# Editing a minibinder against a YbaK-associated domain

A phenylalanine on a target loop lay at the heart of this site, with the binder's first and fourth helices packed against it. The target was a YbaK/aminoacyl-tRNA synthetase-associated domain-containing protein from Alphaproteobacteria.

Target sequence: MQQGQMRNFRAAPMRAMRPKRGEGETKMATTRDDLMAFFARNDIVVTTVDHPALFTVEESRSVRGEIPGAHTKNLFLKDKKGKMFLVVAEEDTEVALKSLHRRIGGSGRLSFASADQMQELLGVEPGSVTAFGVINDCEHVVNVVLDERLGAYDIVNGHPLTNTATTSLRYEDLLRFFRLTGHAILVTKLGDDDEPNANETSAK

Starting 77-residue minibinder: MSKKEKFENLLYYAQLILMGLAMDFKKAGIDIKDVLKIMGKEKLTEEDIKELRELFKKIDAEDYLEKFLEEYKKANQ

This is the structural model for those sequences.
Amino acid sequence: MQQGQMRNFRAAPMRAMRPKRGEGETKMATTRDDLMAFFARNDIVVTTVDHPALFTVEESRSVRGEIPGAHTKNLFLKDKKGKMFLVVAEEDTEVALKSLHRRIGGSGRLSFASADQMQELLGVEPGSVTAFGVINDCEHVVNVVLDERLGAYDIVNGHPLTNTATTSLRYEDLLRFFRLTGHAILVTKLGDDDEPNANETSAK
Amino acid sequence: MSKKEKFENLLYYAQLILMGLAMDFKKAGIDIKDVLKIMGKEKLTEEDIKELRELFKKIDAEDYLEKFLEEYKKANQ
């Protein structure tokens, strides 16, 4: 990232506005309310629907029919050198896990991050990984990877740091969210599919 | 976290692993619903674990199973 492209993310006042975990501050898990405040102060329009806790893929699919937009599944992965990836996939994408490292620039076959890494970096448990968790990654060690299929939707959905709600936002605002949290984004196909979602038109 | 919540997290984790390997299992003639029936049990017997190892070995993915078993053991301590 060249200095000119990232001035807003590297400014000292920006860092002063956000608590740093390693500087003697009490460790604080970001709450749903903190996330909503972040959206509001950055003019990210969201809609949030409460529902019972979702612990299975089947439970998540039942919510899909009642909430418009792309639903996502999130894999928190690491490569052989310990580089961390948060992979945000459209719910129906068949992720080619064994070969994914070649598409996203990982060293060797990817593995799932530990529960400790999920808690430390994303503030979540293994069953509750969400794209919004990177708000907790103050050191920007997580590399965000977005399924290119998501770009075919105006609206995308994710859990607001709890599995008892679903938050909807514009796809462009999801991209902006990651930029505001200081995370680089790689958009790529995640599946084994030779015919991705009309990739000639997926420039976002 | 309650014992029920730990199991439900493991079940979701198992589902993510199997979805990431779905094409590999399909090419090997293995239905991931059958794998999930074993992998998603609240209690795994030694026979269950042996069967899972054989299934994952067929697709050169036993490393993913071993990671799941590590989390399974933690959840059942």

All structures and binding outcomes here were computed rather than measured. Each trial edited the reference, the best design so far, and its edits were kept only if it became the new reference. Edited positions always belong to the binder.

## Trial 1: M19Q and E46D

M19 packed against target K73, while E46 had no stable partner. Predicted binding was essentially unchanged, so the starting design remained the reference. Q19 only grazed target K73 and V95, and D46 made no lasting contact.

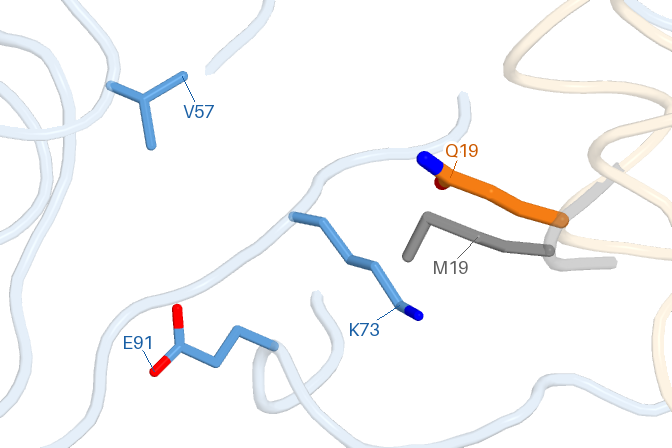
M19Q near target V57, K73 and E91, with the old side chain gray, the new one orange and target residues blue. Throughout, dashed lines are the polar contacts of just the one model drawn; the text follows the consensus of the predictions, so the two can differ.

## Trial 2: M19A and L21D

M19 rested on target K73, and L21 on target K98. The pair was predicted to impair binding. A19 still reached K73, but D21 merely brushed target V95 and L97. Lost nonpolar packing may have outweighed gains elsewhere, including a salt bridge from binder K26 to target E94.

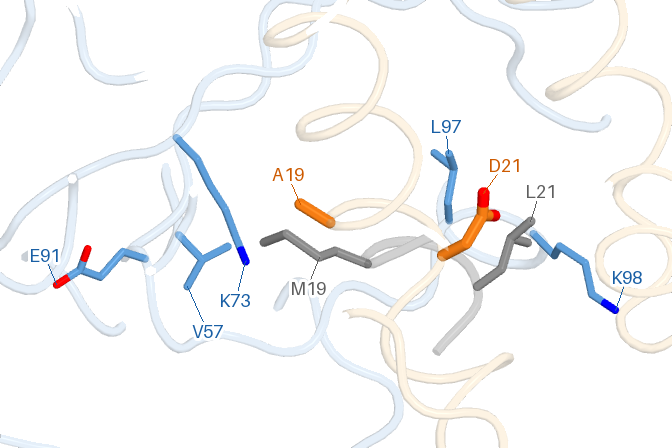
M19A and L21D with target K73, L97 and K98.

## Trial 3: L16M and E54R

L16 lay against target F112, whereas E54 had no regular contact. This variant was predicted to bind more tightly and became the reference. M16 reached both F112 and target L75, and binder Y12 gained a hydrogen bond to the target's N74 backbone. Flexible methionine plausibly fitted this hydrophobic patch better, though R54, still without a partner, was never tested separately.

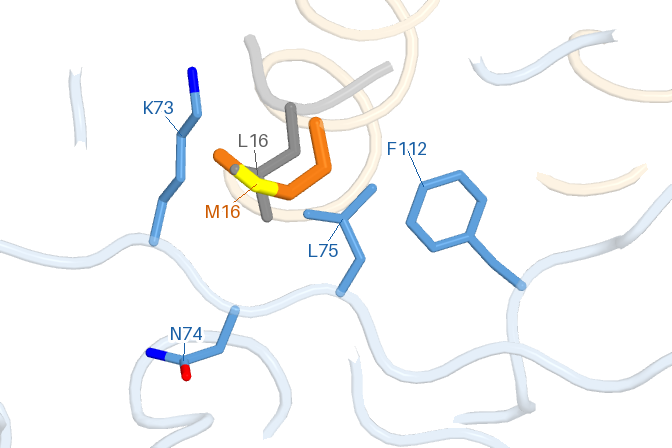
L16M with target L75 and F112.

## Trial 4: I59E and A61E

I59 hydrogen-bonded through its backbone to target K98, and A61 skimmed target R109. Affinity was expected to fall sharply. No reliable binding arrangement emerged, so contacts cannot explain the result. The added charges may have disturbed the binder's own packing.

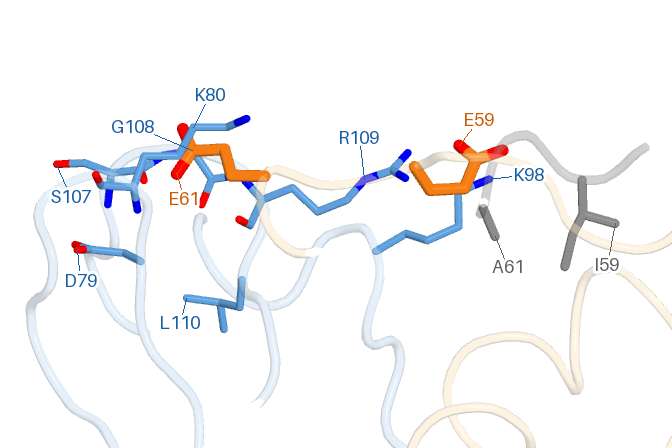
I59E and A61E, overlaid on the earlier pose, near target K98 and R109.

## Trial 5: Y12F

Y12 hydrogen-bonded to the target backbone at N74 and F76 and packed against M118, P126 and V129. Removing its hydroxyl was predicted to impair binding severely. F12 touched target P126 and G127, while binder Y64 and K67 lost their packing on F112. In this background, the hydroxyl may have helped seat the binder.

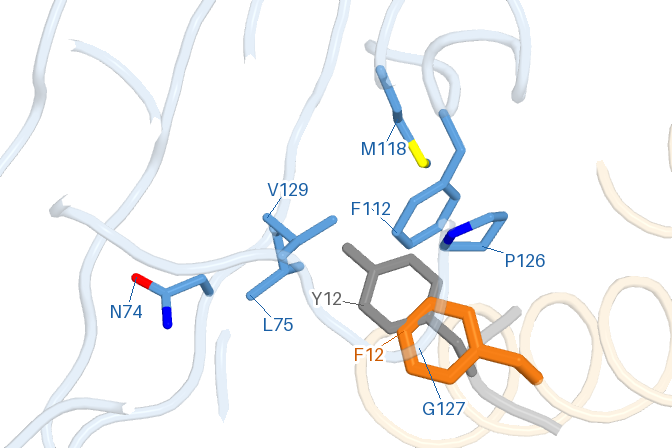
Y12F with target N74, P126 and G127.

## Trial 6: L21E

L21 leaned on target K98. The variant was predicted to bind far more weakly. E21 formed a salt bridge with K98, but the backbone hydrogen bond between binder G20 and target L97 disappeared. As with aspartate earlier, an acid seemed a poor substitute for leucine, even beside a lysine.

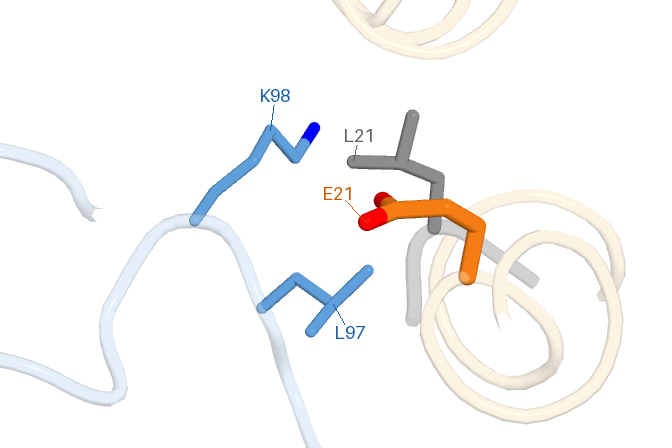
L21E with target L97 and K98.

## Trial 7: M1Y

M1, at the binder's tip, hardly reached target E125. Tyrosine was expected to reduce affinity. Y1 packed against E125, but binder Y12, Y13 and M16 lost contact with target V129, M118 and L75, respectively. A peripheral gain apparently cost more valuable central packing.

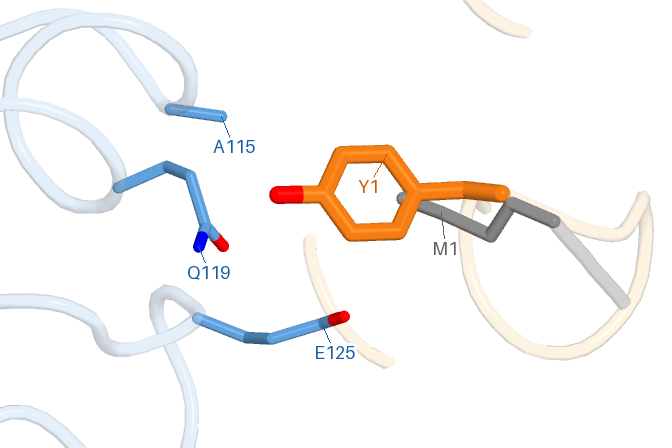
M1Y with target A115, Q119 and E125.

## Trial 8: M19Q and K26R

M19 now packed against target K73, L75 and V95, while K26 lacked a consistent partner. Together the edits were predicted to improve binding, and both entered the reference. Q19 hydrogen-bonded to K73, and R26 formed a salt bridge with target E94. Since M19Q had accompanied no gain in trial 1, arginine's longer reach was a plausible contributor, although the backgrounds differed.

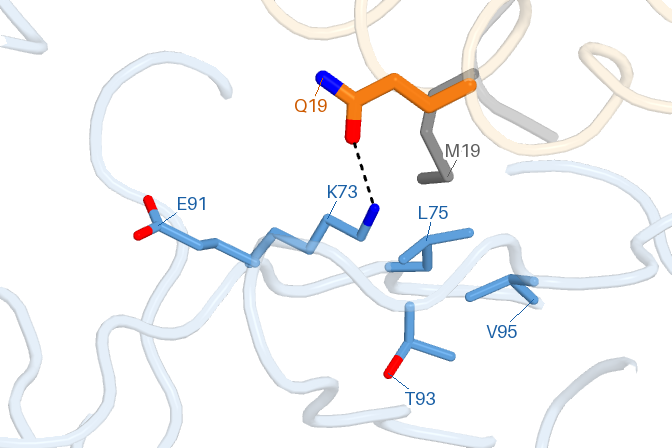
M19Q with target K73, L75 and V95.

## Trial 9: E8K and N9K

E8 packed against target F55. N9 touched target P126 and hydrogen-bonded to E125 and the G127 backbone. The double edit was predicted to bind worse. K8 left F55, and K9 lay against target A115 and P126 without asparagine's hydrogen bonds. Lysine probably could not reproduce that short-range polar geometry, though either edit might have been responsible.

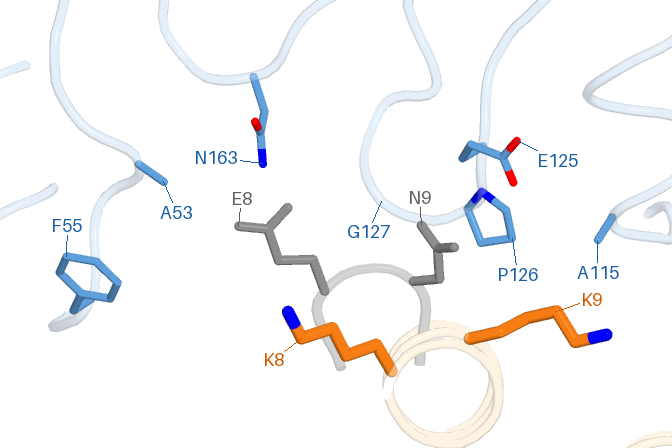
E8K and N9K with target F55, E125, P126 and G127.

## Trial 10: Y13M and E71Q

Y13 packed against target F112, M118 and P126 and hydrogen-bonded to the A113 and A115 backbone. E71 grazed target S114 and A115. A large loss of affinity was predicted. M13 held no persistent contact, while Q71 stayed marginal, suggesting that tyrosine's ring and hydroxyl were the greater loss.

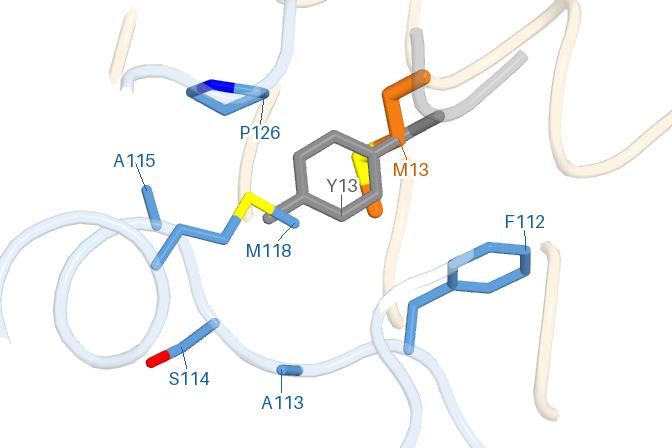
Y13M with target F112, A113, A115 and M118.

## Trial 11: G20L and I59A

G20 shared a backbone hydrogen bond with target L97, and I59's backbone bonded to target K98. This combination was predicted to bind much worse. A59 kept its bond, and L20 packed against target L75, V95, L97 and F112, but binder N9 and Y12 lost hydrogen bonds. The added bulk may have pried the first helix away.

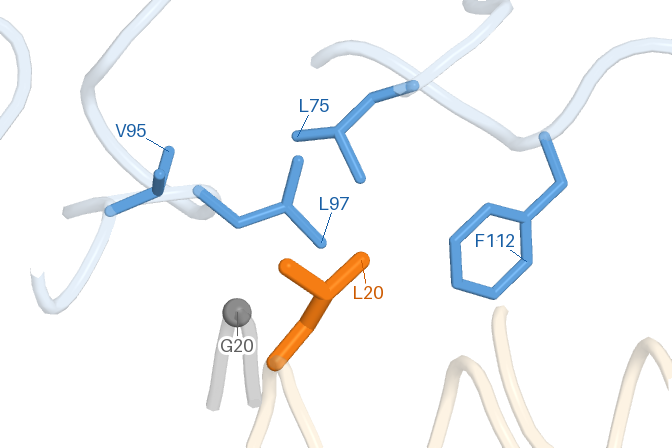
G20L with target L75, V95, L97 and F112.

## Trial 12: E8L and Y13I

E8 touched target F55, while Y13 spanned the target surface from F112 to P126. The edits were expected to reduce affinity greatly. L8 retained F55, but I13 reached only F112, and binder N9 lost hydrogen bonds. Isoleucine probably lacked the length and polar tip this position needed.

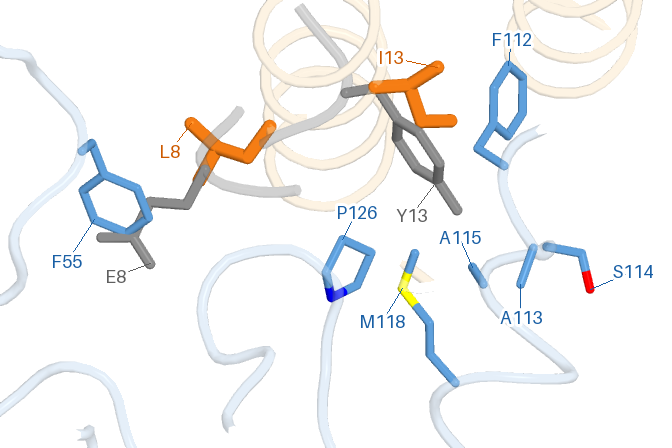
Y13I and E8L with target F55, F112 and M118.

## Trial 13: K4R and Y64K

K4 brushed target F55. Y64 packed against target L97, R109 and F112 and hydrogen-bonded to the L110 backbone. Predicted binding was far weaker, and no dependable pose was found. Replacing a well-connected aromatic with a positive charge near R109 was the likelier cause, though it was not isolated.

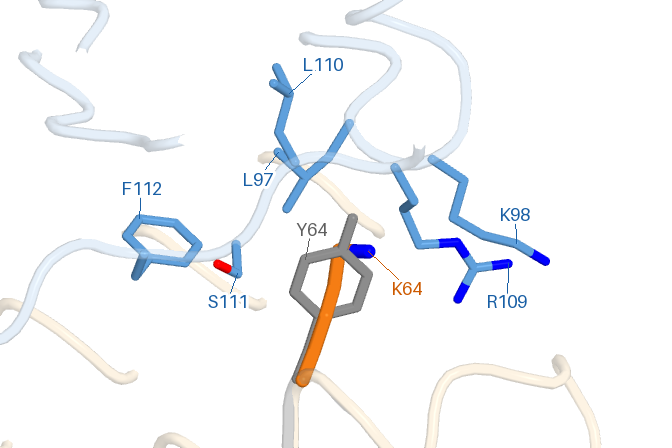
Y64K, overlaid on the earlier pose, near target L97, R109, L110 and F112.

## Trial 14: Y12F

In the reference carrying Q19 and R26, Y12 bonded to the target's N74 and F76 backbone and packed against F112, M118, P126 and V129. The edit was expected to enhance affinity and was carried forward. F12 packed against target F55, P126 and G127, while binder M16 gained target M118. Unlike in trial 5, the ring reached F55, perhaps compensating for the missing hydroxyl. The contacts did not reveal how the edits at 19 and 26 enabled this.

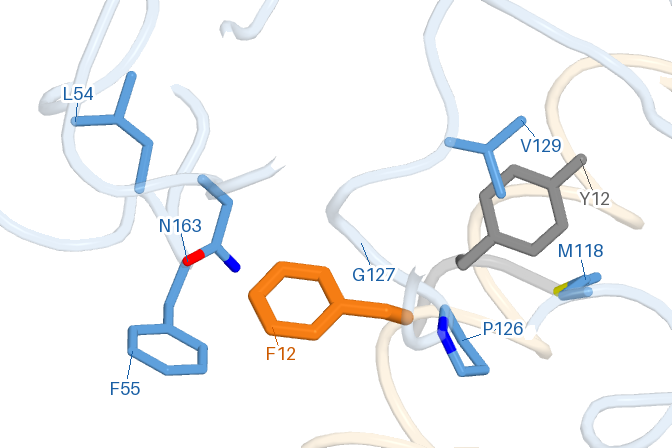
Y12F with target F55, P126 and G127.

## Trial 15: K33E

K33, on the second helix, had no stable contact. Reversing its charge left predicted affinity about the same, and the reference stood. E33 only skimmed target V57, presumably too peripheral to matter.

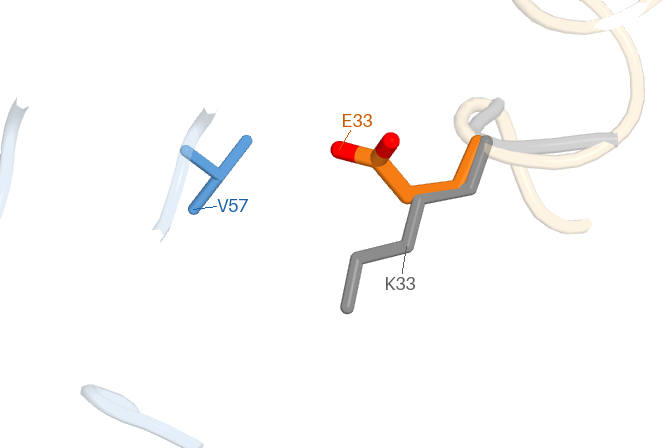
K33E near target V57.

## Trial 16: G20L

G20 lightly touched target L75, V95 and L97. Leucine alone was predicted to weaken binding greatly. It packed against those residues and F112, but the binder shifted, separating its F12 from target F55 and breaking Y13's bond to target A113. The helix apparently had no room for this side chain.

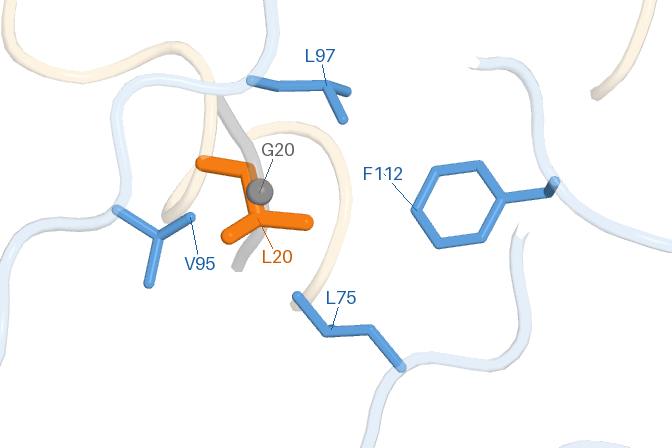
G20L with target L75, V95, L97 and F112.

## Trial 17: R26M

R26 formed a salt bridge with target E94. With methionine, the design was predicted to bind far worse. M26 found no partner, and binder N9, Y13 and M16 lost some packing, suggesting that the bridge had steadied the whole helix.

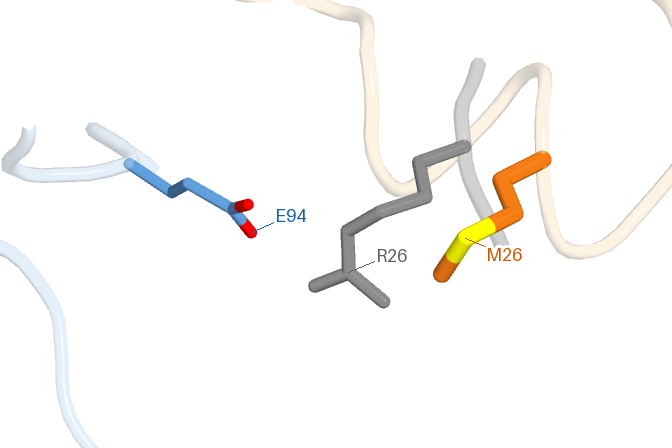
R26M near target E94.

## Trial 18: N9A and Y13N

N9 hydrogen-bonded to target E125. Y13 bonded to the target's A113 backbone and packed against S114, M118 and P126. These edits were predicted to impair binding heavily. The pose moved, A9 touched only P126, and N13 scarcely reached F112. Both side chains were probably too short to maintain the original bonds.

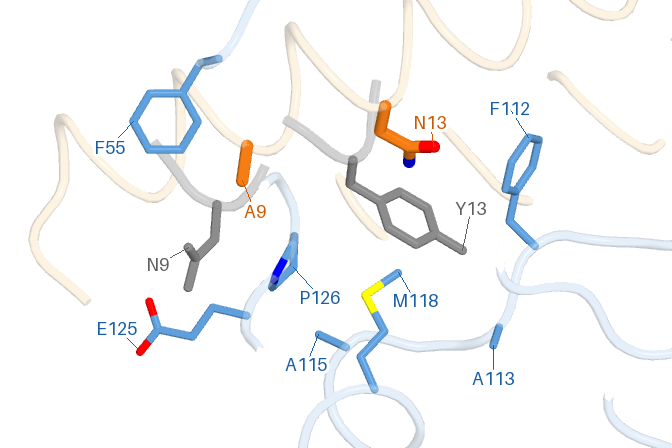
Y13N and N9A with target F112, A113, E125 and P126.

## What this target wants from a binder

The best design came from trial 14 and carried Y12F, L16M, M19Q, K26R and E54R. It was predicted to bind far better than the start, with a confidently modelled interface.

Final sequence: MSKKEKFENLLFYAQMILQGLAMDFRKAGIDIKDVLKIMGKEKLTEEDIKELRRLFKKIDAEDYLEKFLEEYKKANQ

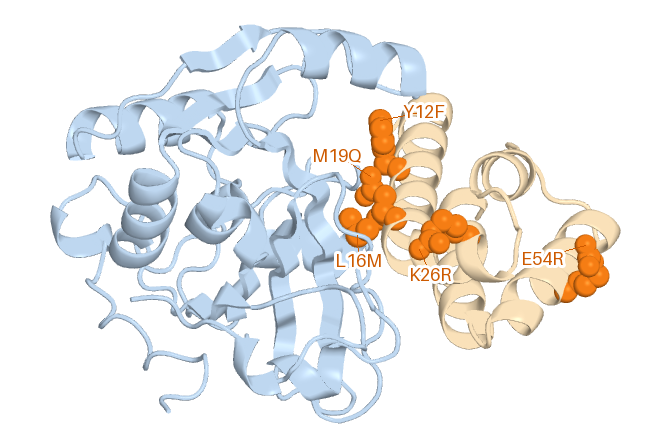
The final complex, with the target pale blue, the binder pale orange and side chains differing from the start as orange spheres.

The predictions favored a first helix with flexible, nonpolar M16 against target L75 and F112, tiny G20 allowing close approach, and hydrophobic L21 beside target L97 and K98. Position 12 suited an aromatic, with phenylalanine preferred only once Q19 and R26 were present. Y13 and Y64 combined ring packing with hydrogen bonds to the target backbone. Every variant replacing either was predicted to bind far worse, although each included another edit.

Around this core, the models favored short, polar N9 at target E125 and positive R26 at target E94. Binder D24 paired with target K98, and D60 and D63 with R109, though these acids were never edited.

The predictions argued against bulk at 20, acids at 21, paired acids at 59 and 61, and edge contacts gained at the expense of central packing.